Engineer: The target is a Nudix hydrolase domain-containing protein from Flavobacteriaceae: MYTIFINEIPIYLTDNLENESKNHFFHKDNVTIEFVLSQTKSGVCSELYLYHSDLKQLWTEFKWYFRVVKAAGGLVKNIKGETLFIYRQDKWDLPKGKIEKGESKKVAAIREVQEECGIGKVVIKKKLPKTYHVFNYKGREVLKITHWYLMKTEYKGELVPQVEEGITDVVFKNSEETKKALENTYENIRITLQNIE

The starting binder is a nanobody, numbered sequentially along its chain: QVQLVESGGGSVQPGGSLRLSCVVSGYTGKNRNVGWFRQVPGKGLEWVSGIDIEDGETYYADSVKGRFTISQDNAKNTVYLQMNSLKPEDTAMYYCAAVIFGTGTGSNKEYWGKGTQVTVSS

Predicted starting complex, target first:
């Protein structure tokens, strides 16, 4: 199953019929992707299901509907077990950015963490599940596919927000502070933090 | 009015080749994806291949990868699908489709051609 967030509304791409009684359950053979997405703009929908028996085919067609942008980022833990957060657009987020031409996902994840946070050495420990969301970029609806990595750091120096990217704060948060930050974040960030349990 | 017109369909023996064309009229910008779908009677549409007109990036379904090649000629506002090593299971109605990406607050819009038949039989 693929979960894509559009305006913080989850769209579930699925190959099973467990949820077919839900109010916004659509069979791909009966609707266009344009129609399904129009339901996210009505304001009455909290979730959508798009069903096809071949999930790979459904996912490939869904991606084709958008310009795809690939990004990479990090869930960074320090030696105290605190999590590195950025503040941008009045929300807490994890450091991430676009993968550049010829750049591997891991290299991009490390580079974006270092650029956005002014942090020193970080070490990738494992890959986390990808996240998916649609946003408007330079006048287009784009599908962002974000590759996440769990990272560790022993860095103790100053953190420096990358202000040209609209980042106004960068901070390590303990467990209680993290719970508070998750009250003002994106659903994909909540999912990513849950995946490390 | 955006219109898509397919051509190049026909009958061929297994192992043969065909080249499909999709001519787009009513829009000449690069802010779009163009792709090919196919449908066997009584089954749903299957996505085959796509191209981002702006950056030239190409995409293929696993069932056709290595055998089919999508390409563009922007001077003619045309997208091609070169189909090599054709198999009986490639028999279908082939549709050209485009998504013109929205600008500002606008939504993406899908446009479809009427299709061209490809038949692979001995």
């Amino acid at each position: 199953m693929y979960t894509i967030f559009i305006n913080e509304i989850p769209i579930y791409l699925t190959d099973n019929l467990e949820n077919e009684s839900k109010n916004h359950f659509f069979h791909k053979d009966n609707v266009t992707i344009e129609f399904v997405l129009s339901q996210t703009k009505s304001g009455v929908c909290s979730e959508l299901y798009l069903y096809h028996s071949d999930l790979k085919q459904l996912w490939t067609e869904f991606k084709w509907y958008f310009r795809v942008v690939k990004a990479a980022g990090g869930l960074v833990k320090n030696i105290k077990g605190e999590t590195l957060f950025i503040y941008r657009q009045d929300k807490w987020d994890l450091p991430k950015g676009k993968i550049e031409k010829g750049e591997s996902k891991k290299v991009a994840a490390i580079r974006e963490v270092q650029e956005e946070c002014g942090i020193g050495k970080v070490v990738i420990k494992k890959k986390l599940p990808k996240t998916y969301h649609v946003f408007n970029y330079k006048g287009r609806e784009v599908l962002k596919i974000t590759h996440w990595y769990l990272m560790k750091t022993e860095y103790k120096g100053e953190l420096v927000p990358q202000v040209e990217e609209g980042i106004t704060d960068v901070v390590f948060k303990n467990s209680e502070e993290t719970k508070k930050a998750l009250e003002n974040t994106y659903e994909n960030i909540r999912i990513t933090l849950q995946n490390i349990e | 009015q955006v219109q898509l017109v397919e051509s190049g369909g026909g009958s061929v023996q297994p192992g043969g080749s065909l080249r499909l064309s999709c001519v787009v009229s009513g829009y000449t910008g690069k802010n779009r994806n163009v792709g090919w779908f196919r449908q066997v009677p009584g089954k749903g549409l299957e996505w085959v291949s796509g191209i981002d007109i702006e950056d030239g990036e190409t995409y293929y379904a696993d069932s056709v990868k290595g055998r089919f090649t999508i390409s563009q000629d922007n001077a003619k506002n045309t997208v091609y699908l070169q189909m090599n090593s054709l198999k009986p299971e490639d028999t279908a109605m082939y549709y050209c489709a485009a998504v013109i990406f929205g600008t500002g607050t606008g939504s993406n819009k899908e446009y479809w051609g009427k299709g061209t038949q490809v038949t692979v039989s001995s």

Where does it sit?

Analyst: Against target helices carrying E34, K41, T60, E61, W64 and Y65, and strands carrying R67, N136, R140 and E141. All structures and binding effects here are computed, and however plausible, remain unmeasured.

Engineer: The binder's N31, in CDR1, hydrogen-bonds to and rests against target R140. What does N31D do?

Analyst: Predicted binding is essentially unchanged. The aspartate forms salt bridges with target R67 and R140, but the cost of shedding water around the charges may cancel the gain.

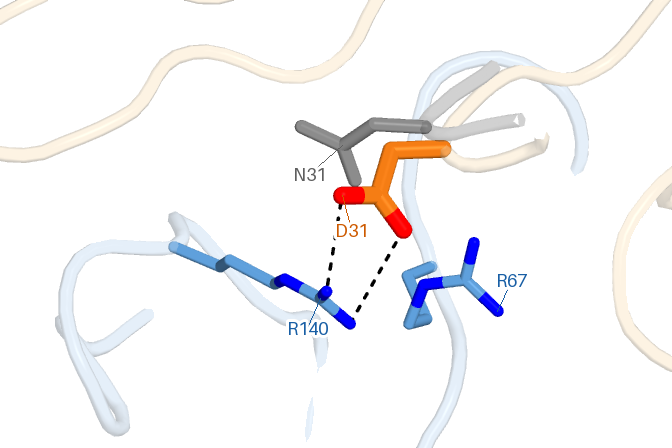
N31D beside target R67 and R140, with the old side chain gray, the new one orange and target residues blue. In every panel, a dashed line is a polar contact in that particular model; the text goes by what most predictions agree on, which may be fewer bonds.

Engineer: T105, in CDR3, has no lasting contact with the target. What about T105S?

Analyst: The calculation is indifferent. Serine makes no lasting contact either, so the lost methyl group probably matters little.

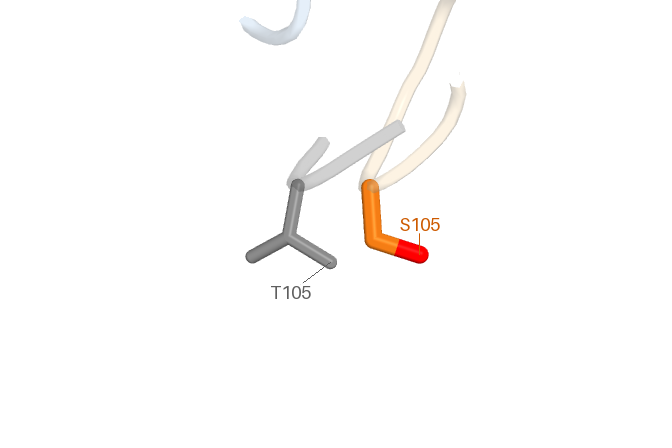
T105S, with no target residue near enough to show.

Engineer: E110, also in CDR3, hydrogen-bonds to the backbone of target E34 and lies against Y65. And E110L?

Analyst: It is predicted to improve binding, and becomes the parent for further substitutions. Leucine only grazes target E34 and W64, but binder N108 gains packing and a hydrogen bond with target E141. Removing a negative charge beside E34 may let the loop settle more comfortably.

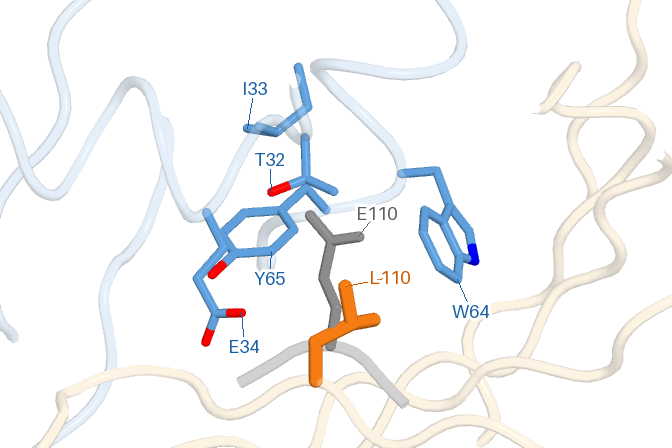
E110L with target T32, E34, W64 and Y65.

Engineer: In this parent, N31 hydrogen-bonds to both target R67 and R140. How does N31D fare here?

Analyst: It is neither favored nor disfavored. The salt bridges return, while binder D62 and N108 lose their packing on target K56 and Y65, respectively. Charge seems to offer no net advantage over the neutral amide.

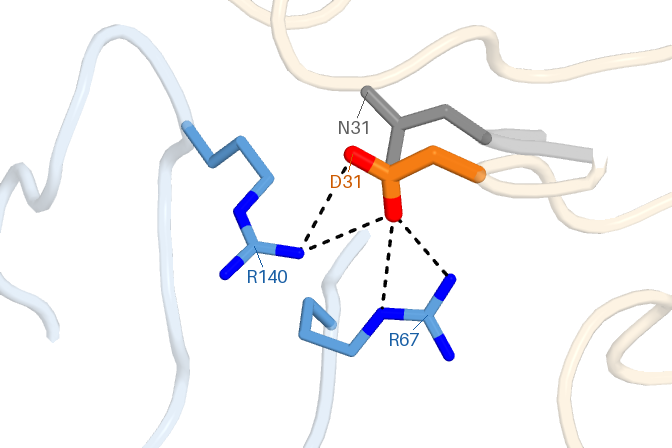
N31D in the E110L parent, with target R67 and R140.

Engineer: G102, in CDR3, just brushes target G139 and R140. What happens with G102S?

Analyst: The prediction hardly moves. Serine brushes the same residues, apparently fitting without finding a partner for its hydroxyl.

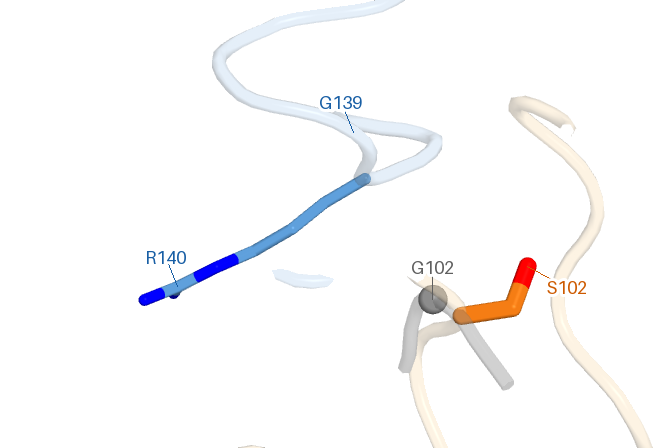
G102S near target G139 and R140.

Engineer: G35, in CDR1, is in faint contact with target W64. What about G35E?

Analyst: It is strongly disfavored by the calculation, and no reliable binding pose emerges. That leaves no contacts to interpret, but glycine plausibly leaves room for the tryptophan, where glutamate would bury both bulk and charge.

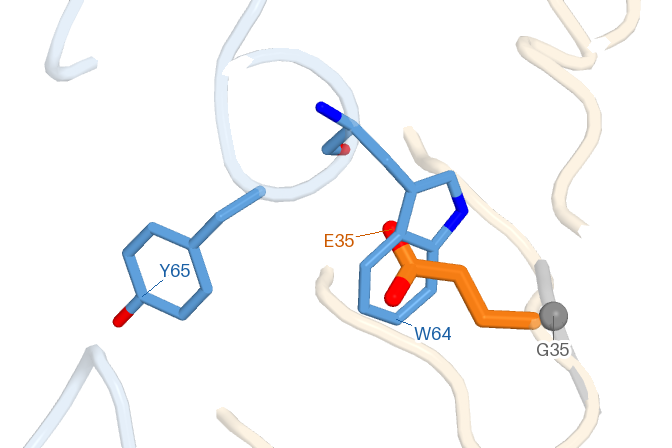
G35E laid onto the parent's pose, with target W64 and Y65.

Engineer: In CDR3, A97 lightly touches target W64, and S107 skims K41, G139 and E141. How does A97Q/S107T do?

Analyst: The pair is predicted to impair binding severely. Q97 hydrogen-bonds to target W64, and T107 skims K41 and E141. However, binder V34 loses its backbone hydrogen bond to W64, N31 its bond to R140, and D62 its packing on K56. Glutamine may crowd the tryptophan, though this variant alone cannot separate the substitutions.

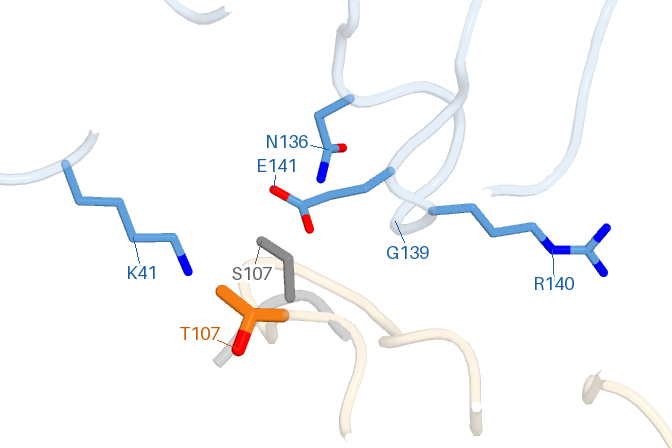
S107T from the A97Q/S107T variant, with target K41, N136 and E141.

Engineer: K30, in CDR1, hardly reaches target R67. What does K30L change?

Analyst: Very little in predicted binding. Leucine is just as peripheral, and binder N31 loses its hydrogen bond to R67. The lysine's charge is probably too remote to matter much.

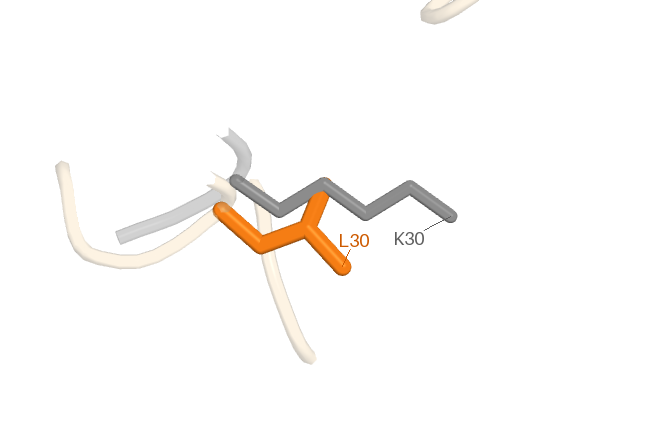
K30L, with no target residue close enough to draw.

Engineer: Back to S107, at the edge of target K41, G139 and E141. What about S107R?

Analyst: The calculation rates it level with the parent. Arginine hydrogen-bonds to target T40 and the L37 backbone, packs against K41 and E141, and forms a salt bridge with E141. It also brings positive charge close to K41, which may offset those gains.

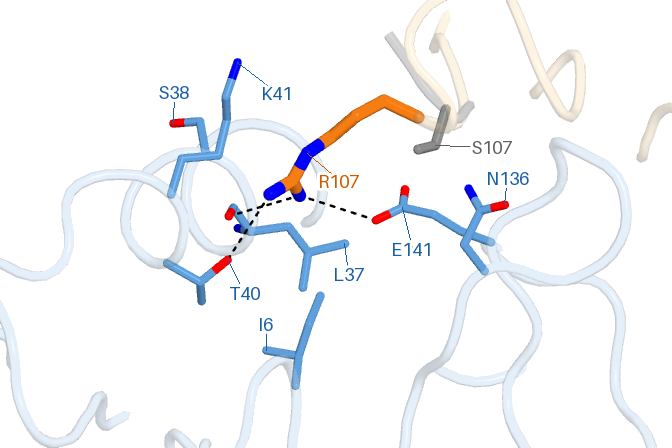
S107R among target L37, T40, K41 and E141.

Engineer: And S107T alone, replacing that same lightly engaged serine?

Analyst: Again, no appreciable change is predicted. Threonine hydrogen-bonds to target K41. Since it is tolerated in the same parent, A97Q is the likely cause of the double variant's large loss.

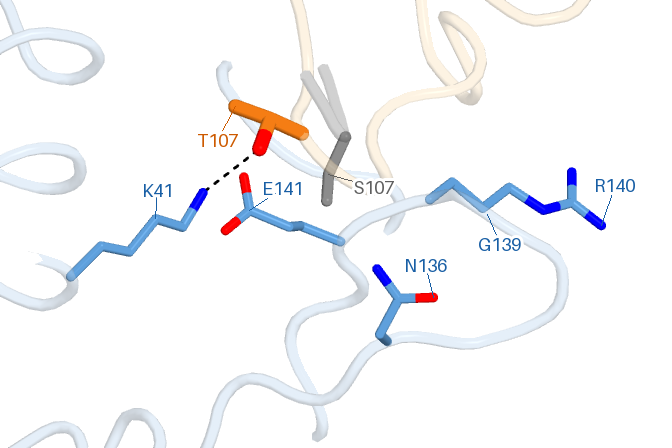
S107T with target K41, N136 and E141.

Engineer: What about G102E, at the glycine bordering target G139 and R140?

Analyst: Predicted binding stays about the same. Glutamate only grazes R140, forming no salt bridge, while binder N31 loses its hydrogen bond to R140 and D62 lets go of target K56. A nearby opposite charge need not become a partner.

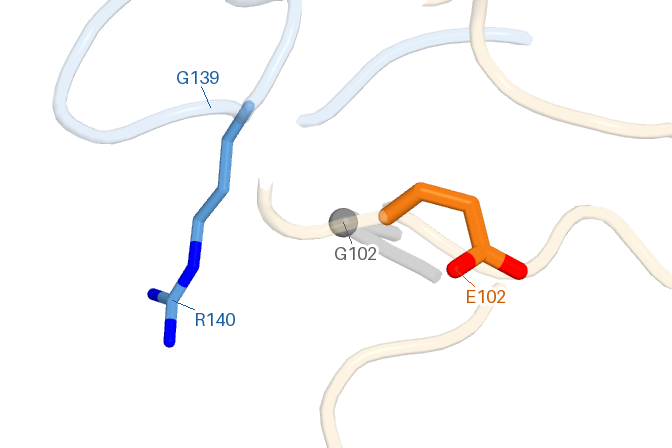
G102E near target G139 and R140.

Engineer: F101, in CDR3, lies against target F66, R67 and R140. How does F101L compare?

Analyst: This one is favored by the calculation, making E110L/F101L the parent. Leucine keeps the packing on F66 and R67, and binder L110 now rests on target T32. Binder K65 no longer sits near the like-charged target K56, although N31 and N108 lose hydrogen bonds to R67 and the E141 backbone, respectively. The smaller side chain may let the binder seat better, but the contacts give no clear explanation.

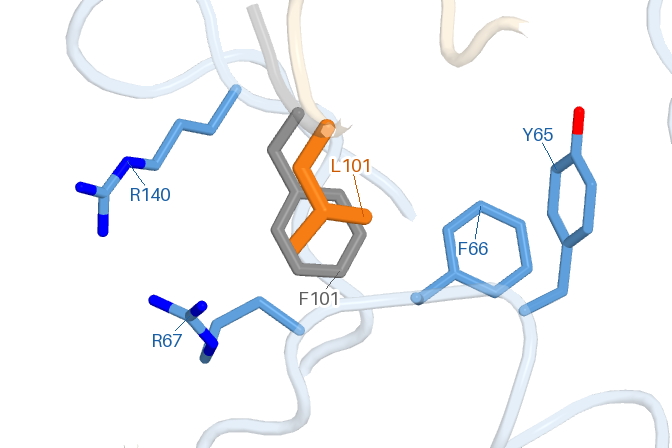
F101L with target Y65, F66, R67 and R140.

Engineer: Now G102 skirts target G139, R140 and E141, and S107 hydrogen-bonds to K41. What does G102N/S107T do?

Analyst: Together they are predicted to improve binding, and both pass into the parent. N102 has no persistent target contact, and T107 only brushes K41 and E141. Elsewhere, binder N33 gains a hydrogen bond and D52 a salt bridge to target R140, and D55 packs on R67. Binder E54 loses its salt bridge to R67, and F37 and L101 lose packing on E61 and F66, respectively. The benefit may be indirect, through the shape of CDR3. S107T made no difference in an earlier parent, but G102N has no variant of its own, so neither can take the credit.

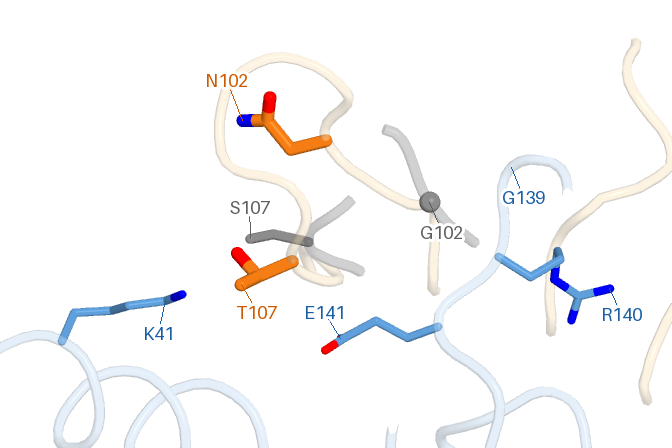
G102N/S107T with target K41, G139, R140 and E141.

Engineer: N108, in CDR3, packs against target Y65 and E141 and hydrogen-bonds to both. What about N108D?

Analyst: The calculation disfavors it. Aspartate retains packing on E141, but the hydrogen bonds and the Y65 contact disappear. Asparagine's amide can donate hydrogen bonds, whereas a carboxylate cannot, and is probably repelled by E141 too.

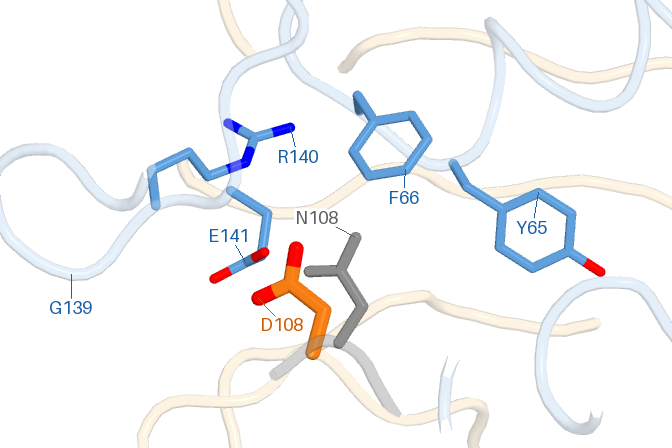
N108D with target Y65, F66 and E141.

Engineer: N31 currently rests against target R140. What happens with N31W?

Analyst: It is predicted to impair binding. Tryptophan finds no stable contact, binder N33 and D52 lose their links to R140, and N108 loses a hydrogen bond to target E141. With asparagine and aspartate both tolerated here, the bulky ring likely disturbs the polar network around the arginine.

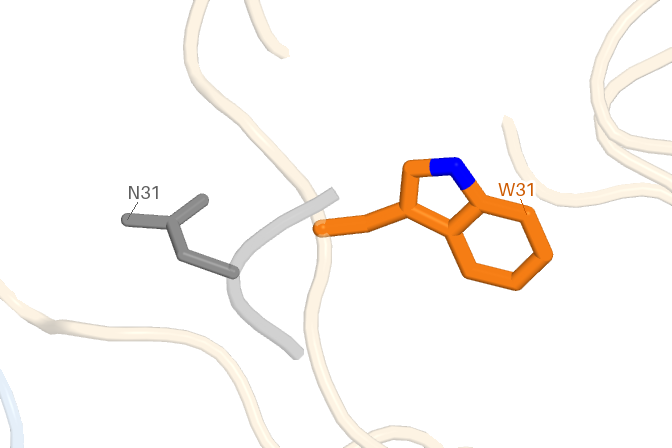
N31W with the parent laid onto the new pose and no target residue near enough to show.

Engineer: Which design comes out best overall?

Analyst: F101L/G102N/S107T/E110L, which is strongly favored over the start by the calculation and has a confidently modelled interface: QVQLVESGGGSVQPGGSLRLSCVVSGYTGKNRNVGWFRQVPGKGLEWVSGIDIEDGETYYADSVKGRFTISQDNAKNTVYLQMNSLKPEDTAMYYCAAVILNTGTGTNKLYWGKGTQVTVSS

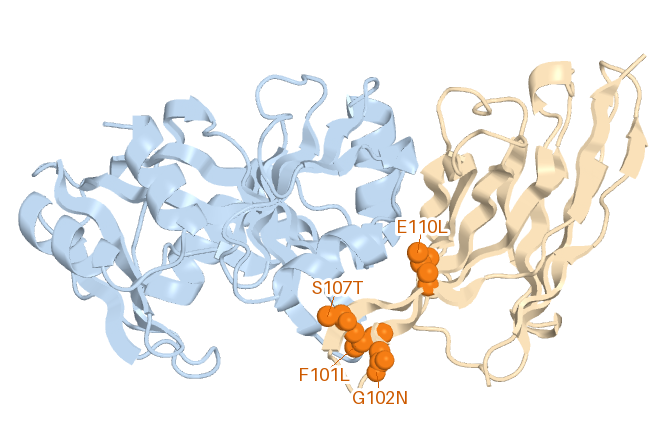
The final complex, with the target pale blue, the binder pale orange and side chains that differ from the start as orange spheres.

Engineer: So what does this target want from a binder?

Analyst: The predictions favor a snug, largely nonpolar surface around target W64 and Y65, supplied by binder F37, W47, Y59 and V99, with hydrogen bonds from N33 and V34 to W64. Beside that tryptophan, they favor keeping the small G35 and A97.

Target R67 and R140 are met by the acidic binder residues D52, E54 and D55, with a compact polar side chain favored at binder position 31. Binder N108 bridges target Y65 and E141, where a neutral amide is preferred. The calculation also favors leucine over phenylalanine at binder position 101 and over glutamate at 110, along with N102 and T107 as a pair.

Binder positions 30 and 105 look tolerant, and extra salt bridges from 31 or 107 bring no predicted gain. What the predictions argue against is long polar side chains crowding target W64, negative charge facing E141, and a large aromatic ring at binder position 31.